Scientist: This site on a bacterial DUF86 domain-containing protein is mostly helical, with exposed hydrophobic side chains beside acidic and basic ones. How does an antibody Fv cover the greasy part while accommodating the charges?

The target is: MRPEARTYLWEAAEAAKLAYAFARERSLTEFSSDILVRSAVERQLGILGEALNRLRRIDPGVADRVPNLARIVGMRNLLAHEYGDIDTEIVWRAATTDMTALISVLGAMLGEP

The starting Fv is: VH: QVQLQESGPGLVKPSETLSLTCTVSGFSLNNHFLHWVRQAPGKGLEWLGVIHTLGIEIYNTPFTSRLTISVDTSKNQFSLKLSSVTAADTAVYYCARSVKGALQHWGQGTLVTVSS VL: EIVLTQSPDFQSVTPKEKVTITCRASQSVSSYLHWYQQKPDQSPKLLIKHASTLESGIPSRFSGSGSGTDFTLTINSLEAEDAATYYCQQTKQLPLTFGQGTKLEIK

The predicted pose of the binder on its target:
């Protein structure tokens, strides 16, 4: 694995972990009512998508092993260019239900326990 | 019981850096949104920014180039640094903790005067 | 940024009377609107959260109503200790913003 690809993979894993940490243990109602938690999660999802987009550009072979990469990068684009209109349920589900599998895969790719 | 207390120099010279510390008790700094709010004499409240102990900072737009908020968990403190101050930065500075977005707990405030 | 405009800026009030203060948002904030009381030389104190929920320990003479762009803080039987400046704040979007304040004084 190229050093630059490993760096982007690590950045993606850290952002995924932080998005999950902010959003776990909150119901959708609790998440929807707190702009600070939503903004923190959205920022981490944006960082995650940007890191994976950069990974895809420099090492497509490594990037092909990341599940749902195109969808994750697409969410980053929506978060970066939408004027507050993204569905909070989509953001919450991405940061909670969908995130645990991604964290596991990225950790394995980095050789973490 | 939750308590927040601001501290720092009351007088800062123009062009220098204003530096304040908020010491917290009654809760761990972990997993909380911690804010700075200021109030110029005789004026209203102005939100400056927020930090989360996981290292996420959000600053009000006019301050993005001058403001740094940081956390020192070993001292149970979080801090504000505002660079290149002018007389317009003279205000009472409050630290606060939000719960579900609302600013539920406030420090008592500290006046900072920017003067030659 | 969402501008909050309070009315009135200042009001001289008589104890036992009903007082209303309004807050108008420049765009919808849904119910993410909060009210604070600030007495002279004190820090702000949260009164009402999410438009209408009374904060624990706040007297029941305080109430909040409204949604979207128009909100009201009501003091149903004013007491002397209610002389203060009142602020609304929105948390619908960043940056967080406050109204300019409404000062209540006792006649």
């Amino acid at each position: 694995m190229r050093p630059e690809a490993r760096t982007y993979l690590w950045e993606a894993a850290e952002a995924a972990k932080l998005a999950y940490a902010f959003a776990r243990e909150r119901s959708l109602t609790e998440f929807s009512s707190d702009i600070l938690v939503r903004s923190a999660v959205e920022r981490q999802l944006g960082i995650l998508g940007e890191a994976l987009n950069r990974l895809r550009r420099i090492d497509p072979g490594v990037a092909d092993r990341v599940p749902n990469l195109a969808r994750i990068v697409g969410m980053r684009n929506l978060l970066a260019h939408e004027y507050g209109d993204i569905d909070t349920e989509i953001v919450w589900r991405a940061a909670t239900t969908d995130m645990t599998a991604l964290i596991s895969v990225l950790g394995a790719m980095l050789g973490e326990p | 019981q939750v308590q927040l207390q601001e501290s720092g120099p009351g007088l800062v010279k123009p062009s220098e850096t204003l530096s304040l510390t908020c010491t917290v008790s009654g809760f761990s700094l972990n997993n909380h949104f911690l804010h700075w709010v200021r109030q110029a004499p005789g004026k209203g409240l102005e939100w400056l920014g927020v930090i989360h102990t996981l290292g996420i900072e959000i600053y009000n737009t006019p301050f993005t180039s001058r403001l740094t908020i940081s956390v020192d968990t070993s001292k149970n403190q979080f801090s504000l640094k505002l660079s290149s101050v002018t007389a317009a930065d003279t205000a009472v500075y409050y630290c606060a903790r939000s719960v579900k977005g609302a600013l539920q707990h406030w420090g008592q405030g500290t006046l900072v005067t920017v003067s030659s | 940024e969402i501008v909050l405009t309070q009315s009135p800026d200042f009001q001289s009030v008589t104890p036992k009377e009903k007082v209303t203060i309004t807050c108008r948002a420049s765009q919808s904030v849904s119910s993410y609107l909060h009210w604070y009381q600030q007495k002279p030389d004190q820090s702000p104190k949260l009164l009402i959260k999410h438009a209408s929920t009374l904060e624990s320990g706040i007297p029941s003479r305080f109430s909040g109503s409204g949604s979207g762009t128009d909100f009201t803080l009501t003091i149903n039987s004013l007491e002397a200790e209610d002389a203060a400046t009142y602020y609304c704040q929105q948390t619908k979007q960043l940056p967080l913003t406050f109204g300019q304040g409404t000062k209540l004084e006792i006649k």

Colleague: Every structure and outcome here is a computed prediction, with no assay behind it. Numbering is sequential along each chain and follows no antibody scheme. Binder residues are marked heavy or light, and the rest are the target's.

Scientist: The first trial makes heavy F33V, heavy H52F and light K92E. Heavy F33 rests on target F22, L36 and V37, heavy H52 meets F22, and light K92 grazes I35 and R38. Does the variant lose affinity?

Colleague: Yes, predicted affinity falls sharply. No reliable pose emerges, so I can only suspect that a reshaped aromatic pair fits the hydrophobic patch poorly. The start remains the working design.

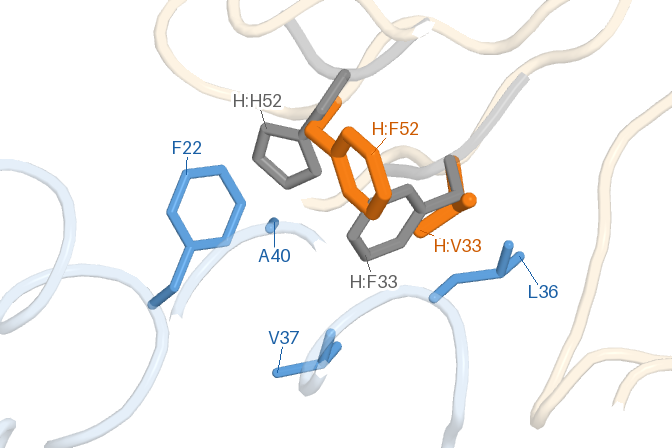
Heavy F33V and H52F by target F22, L36, V37 and A40, with old side chains gray, new ones orange and target residues blue. Dashes in these pictures mark polar contacts in a single prediction; the description keeps to bonds found in a majority of the models.

Scientist: Heavy V50 contacts target L36, heavy G101 skims D34, and light K92 grazes I35 and R38. True or false: heavy V50L, heavy G101T and light K92L weaken binding.

Colleague: True, predicted binding weakens, and they are dropped. Added bulk might crowd the interface, but the pose is too uncertain to tell.

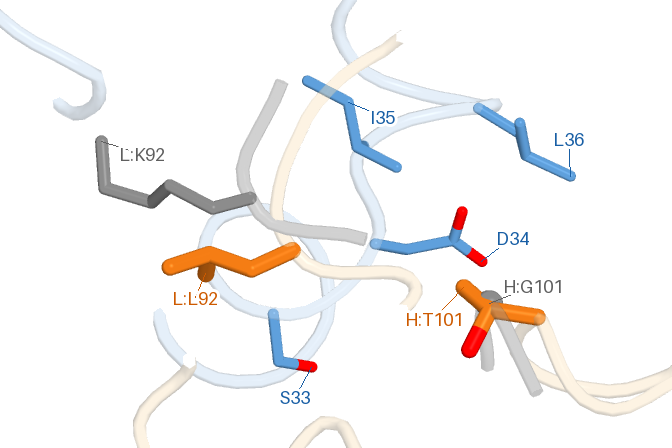
Heavy G101T and light K92L by target S33, D34, I35 and L36.

Scientist: Are heavy L54Y, heavy G101L and light T91A likely to be harmful? The leucine lies against target L18 and F22, while the glycine just reaches D34 and the threonine I35.

Colleague: Yes, likely harmful, so the working design stands. Without a dependable pose, contacts cannot explain why.

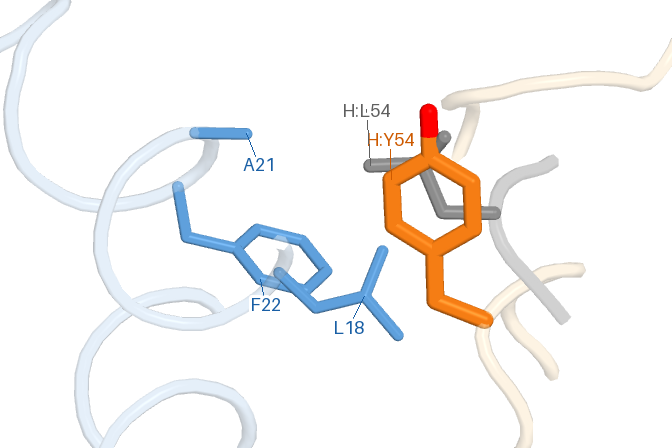
Heavy L54Y by target L18, A21 and F22.

Scientist: Choose beneficial, detrimental or neutral for heavy L54R with heavy I56L. The old leucine covers target L18 and F22, and the isoleucine F22, A40 and R43.

Colleague: Beneficial in the prediction, and both enter the working design. Heavy R54 keeps L18 and F22 and adds a backbone hydrogen bond to Q44, while heavy L56 sits on S39, A40 and R43. Arginine's hydrocarbon stem can plausibly stand in for leucine, though neither mutation earns separate credit.

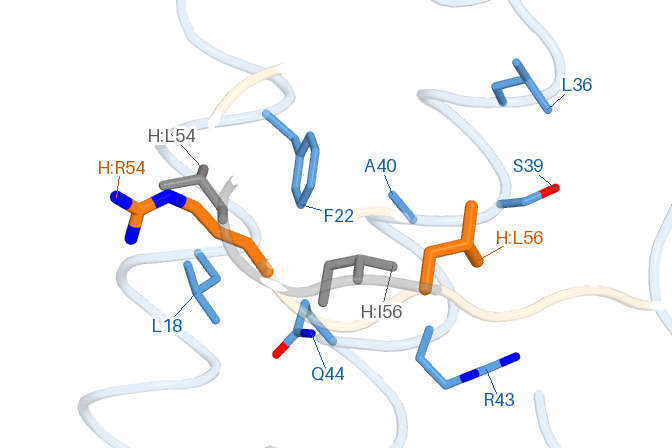
Heavy I56L and L54R by target L18, F22, S39, A40, R43 and Q44.

Scientist: Heavy F33 now touches target L36, V37 and A40, heavy H52 touches F22, and heavy I58 brushes S39 and R43. Does a variant with heavy F33L, H52V and I58Q lose affinity?

Colleague: Yes, a large loss is predicted, with no settled pose, and it is discarded. Smaller aliphatic side chains may fail to replace the two rings' broad surfaces.

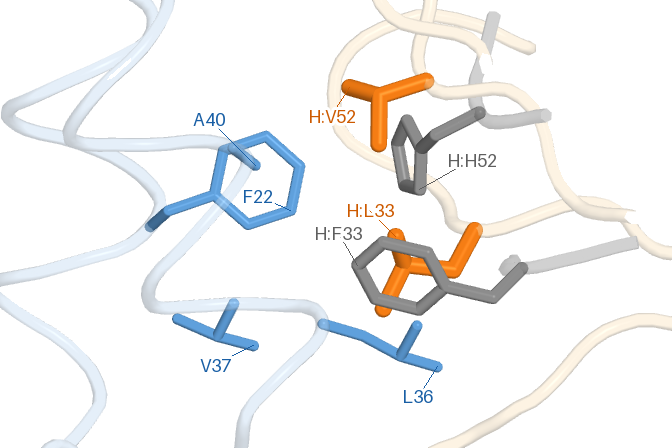
Heavy F33L and H52V by target F22, L36, V37 and A40.

Scientist: True or false: heavy L56I and I58S make a weaker binder. Heavy L56 lies on target S39, A40 and R43, and heavy I58 brushes S39 and R43.

Colleague: True, by prediction, so neither stays. Heavy I56 meets the same residues and light Y32 gains a hydrogen bond to the target S32 backbone, but heavy S58 has no lasting contact. Altered branching or the lost hydrophobic bulk could be responsible.

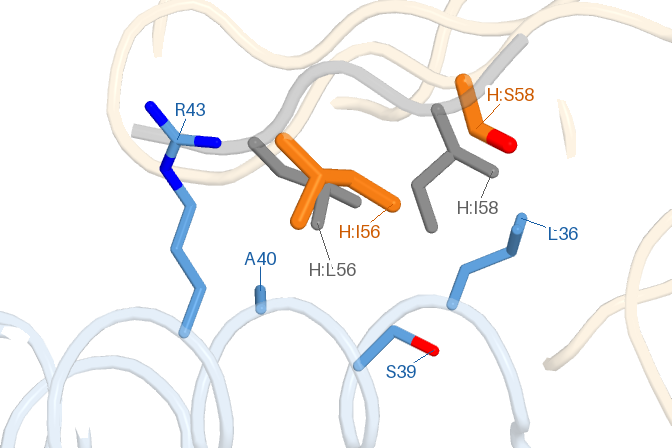
Heavy L56I and I58S by target L36, S39, A40 and R43.

Scientist: Is heavy H52F with light Q93Y likely to hurt? The histidine leans on target F22, and the glutamine scarcely reaches I35.

Colleague: Yes, likely very harmful, and both are left behind. Heavy F52 touches F22 and A40, while light Y93 makes no stable contact. Those contacts don't explain so large a loss.

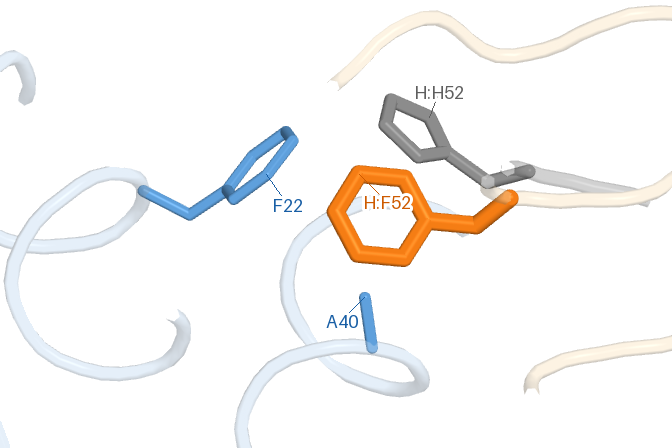
Heavy H52F by target F22 and A40.

Scientist: Which label fits heavy L56F with heavy G101Q? The leucine covers target S39, A40 and R43, and the glycine now has no consistent partner.

Colleague: Beneficial, as modelled, and both join the working design. Heavy F56 keeps the same partners, while heavy Q101 in CDR-H3 lies against D34 and hydrogen bonds to it. An amide donor suits a carboxylate, which may explain the gain, but the ring could contribute too.

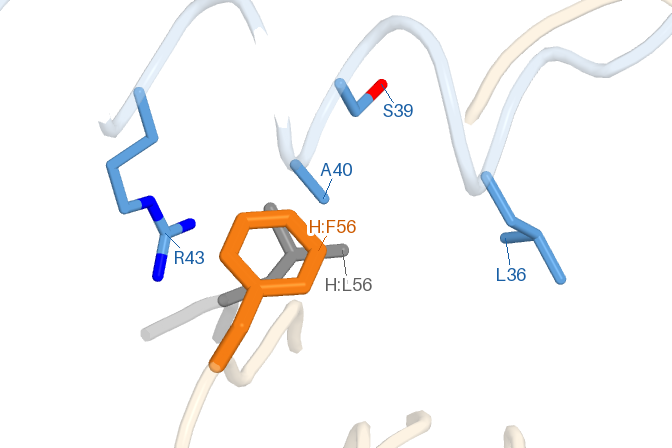
Heavy L56F by target L36, S39, A40 and R43.

Scientist: Heavy S98 grazes target L36, and light K92 grazes I35 and R38. Do heavy S98W and light K92W cost affinity?

Colleague: No, predicted affinity is about preserved, though they aren't adopted. Heavy W98 covers D34, I35 and L36 and hydrogen bonds to D34, while light W92 stays marginal. Heavy Q101 loses its own bond to D34, so the tryptophan may merely trade one interaction for another.

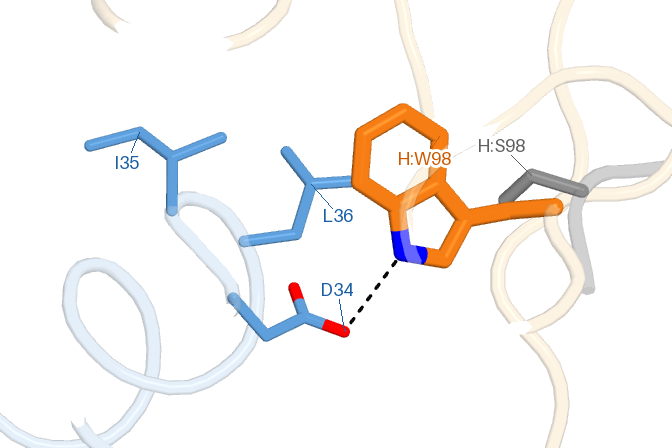
Heavy S98W by target D34, I35 and L36.

Scientist: True or false: heavy R54K and F56L weaken binding. In the working design, the arginine only skims target L18, A21 and F22, and the phenylalanine covers S39, A40 and R43.

Colleague: False; computed binding barely shifts, and the working design stays. Heavy K54 lies on L18 and F22 with a backbone hydrogen bond to Q44, and heavy L56 keeps the ring's partners. Heavy E57 gains a salt bridge to R43, but heavy Q101 loses its D34 bond, so the changes may cancel.

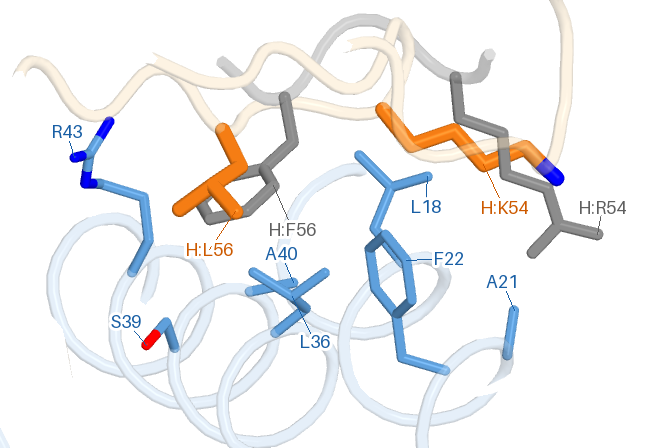
Heavy F56L and R54K by target L18, F22, S39, A40 and R43.

Scientist: Are heavy Q101R and light Y32H likely to be harmful? The glutamine hydrogen bonds to target D34, and the tyrosine rests on S33.

Colleague: Yes, likely severely so, and they are rejected. Arginine might seem a natural partner for aspartate, but there is no trustworthy pose to show a pairing or explain the loss.

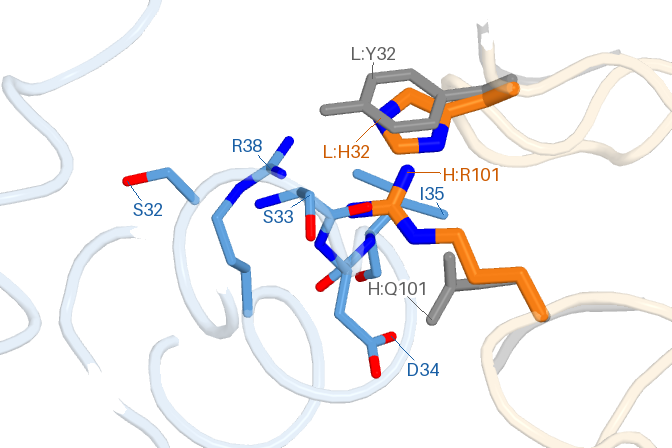
Heavy Q101R and light Y32H, laid onto the earlier design's pose, by target S32, S33, D34, I35 and R38.

Scientist: Choose a label for heavy F56L with light Q93S. The ring sits on target S39, A40 and R43, and the glutamine brushes I35.

Colleague: Neutral in the prediction, so they aren't carried forward. Heavy L56 touches S39 and A40, light S93 has no regular contact, and heavy E57 gains the R43 salt bridge. The ring appears dispensable.

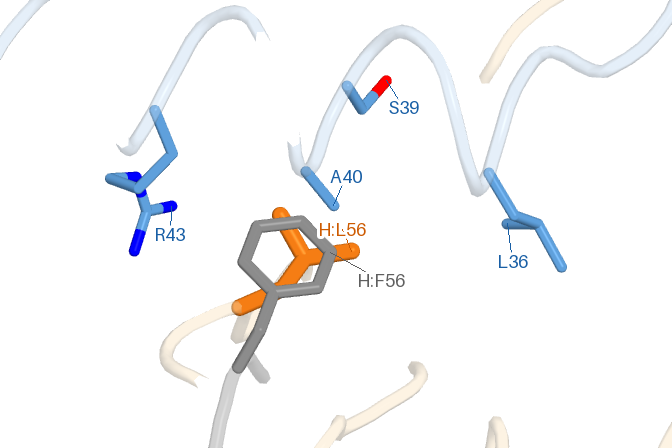
Heavy F56L by target L36, S39, A40 and R43.

Scientist: Does the variant with heavy H52N and F56I lose affinity? The histidine meets target F22, and the phenylalanine S39, A40 and R43.

Colleague: Yes, predicted affinity is lost, and it is set aside. Heavy N52 still meets F22, and heavy I56 meets S39 and A40. Hydrogen bonds appear from heavy N31 to E25 and heavy Q101 to the S33 backbone, but perhaps cannot replace those lost from heavy E57 to R43 and heavy Q101 to D34.

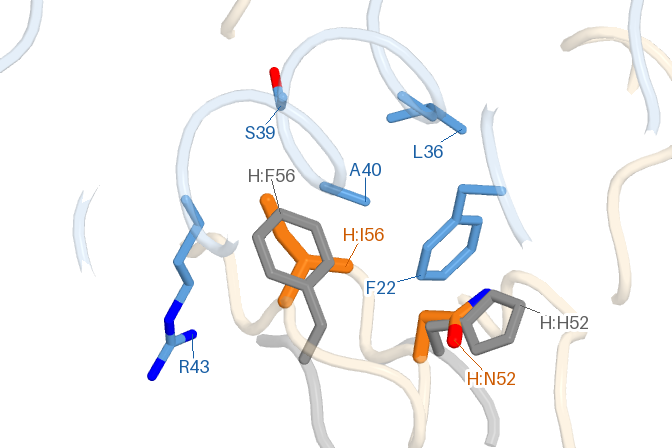
Heavy F56I and H52N by target F22, S39, A40 and R43.

Scientist: True or false: heavy R54I and F56E make a weaker binder. The arginine skims target L18, A21 and F22, and the ring covers S39, A40 and R43.

Colleague: True, it is predicted to be far weaker, and neither is kept. Heavy I54 touches L18 and Q44, while heavy E56 touches A40 and R43 and hydrogen bonds to Q44. Heavy E57 and heavy Q101 lose their hydrogen bonds to R43 and D34. Partly burying a carboxylate against A40 may be costly.

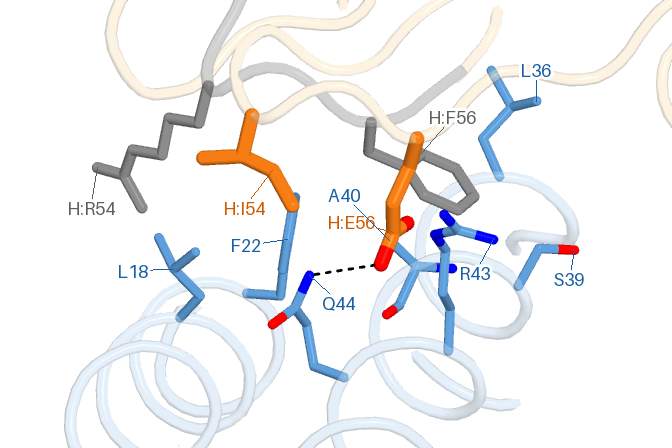
Heavy F56E and R54I by target L18, F22, A40, R43 and Q44.

Scientist: Are heavy T53A, heavy F56L and light Y32N likely to hurt? The threonine has no stable target contact, the phenylalanine covers S39, A40 and R43, and the tyrosine rests on S33.

Colleague: No, likely beneficial, and all enter the working design. Heavy A53 stays off the target, heavy L56 keeps the ring's partners, and light N32 only grazes S33. Heavy F33 gains A40, heavy R54 its backbone bond to Q44, and heavy E57 the R43 salt bridge. CDR-H2 may be seating better. Since heavy F56L also appears in neutral trials, its companions may matter, but none is isolated.

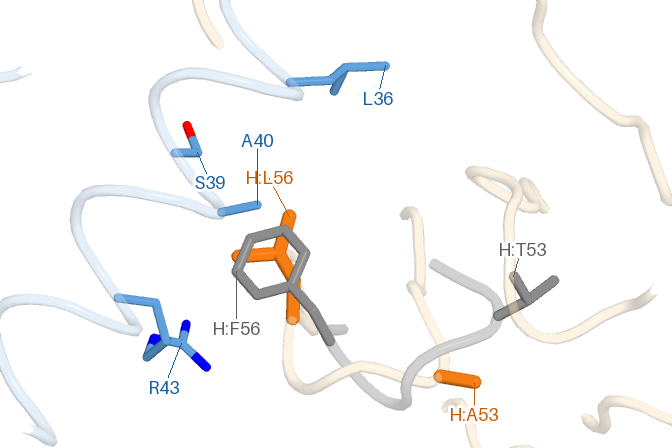
Heavy F56L and T53A by target L36, S39, A40 and R43.

Scientist: Which label fits heavy L56E, E57T and Q101N? Heavy L56 covers target S39, A40 and R43, heavy E57 holds R43 by backbone hydrogen bond and salt bridge, and heavy Q101 bonds to D34.

Colleague: Strongly detrimental, as computed, so the working design stands. Heavy E56 forms a salt bridge with R43 but leaves S39 and A40, and heavy T57 disengages. Heavy N101 still bonds to D34 and also touches L36. Moving the acid probably sacrifices more than the new bridge repays.

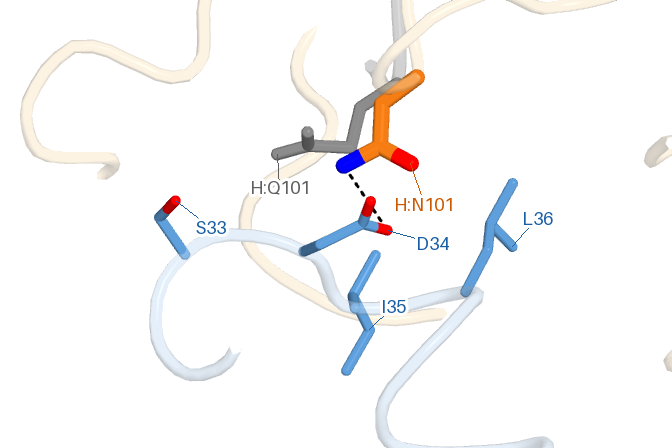
Heavy Q101N by target S33, D34, I35 and L36.

Scientist: Heavy F33 covers target L36, V37 and A40, and heavy K100 just reaches E30 and D34. Do heavy F33S and K100P cost affinity?

Colleague: Yes, predicted affinity drops steeply, with no credible pose, and both are dropped. Serine may leave the hydrophobic patch uncovered, and proline could distort CDR-H3.

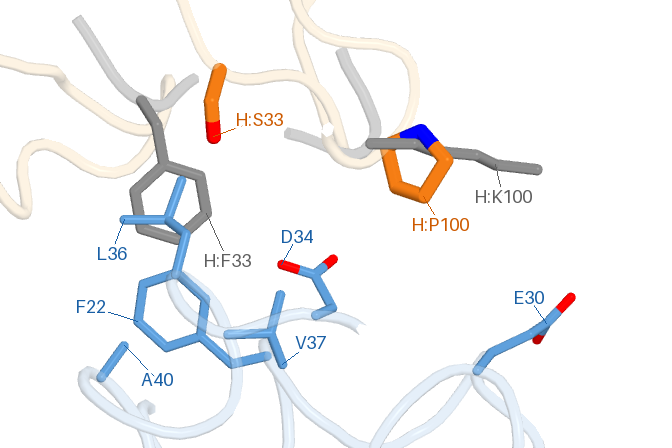
Heavy F33S and K100P by target F22, E30, D34, L36, V37 and A40.

Scientist: Which design comes out best overall?

Colleague: The one with heavy T53A, L54R, I56L and G101Q plus light Y32N. It is predicted to bind far better than the start, with a confidently modelled interface.

Its sequence is: VH: QVQLQESGPGLVKPSETLSLTCTVSGFSLNNHFLHWVRQAPGKGLEWLGVIHARGLEIYNTPFTSRLTISVDTSKNQFSLKLSSVTAADTAVYYCARSVKQALQHWGQGTLVTVSS VL: EIVLTQSPDFQSVTPKEKVTITCRASQSVSSNLHWYQQKPDQSPKLLIKHASTLESGIPSRFSGSGSGTDFTLTINSLEAEDAATYYCQQTKQLPLTFGQGTKLEIK

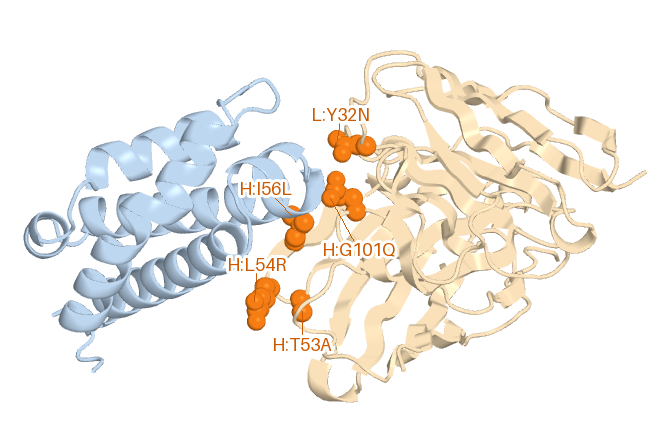
The whole final complex, with the target pale blue, the binder pale orange and side chains that differ from the start as orange spheres.

Scientist: So what does this target want from a binder?

Colleague: The predictions favor rings over the hydrophobic center, with heavy F33 on target L36, V37 and A40, and heavy H52 on F22. Light L94 covers I35 nearby. Heavy 54 suits a long stem with a basic tip, arginine or perhaps lysine, lying across L18 and F22 with a backbone bond to Q44. Heavy 56 suits leucine or phenylalanine against S39, A40 and R43. The target's charges take polar partners, with heavy E57 pairing with R43 and the neutral amide of heavy Q101 meeting D34.

Because the mutations come in groups, the warnings are inferences. The predictions disfavor replacing heavy F33 or H52, putting glutamate or isoleucine at heavy 56, and giving up heavy E57. They also argue against choosing a residue for opposite charge alone: variants with heavy E56 near R43, or heavy R101 at the position facing D34, fare far worse.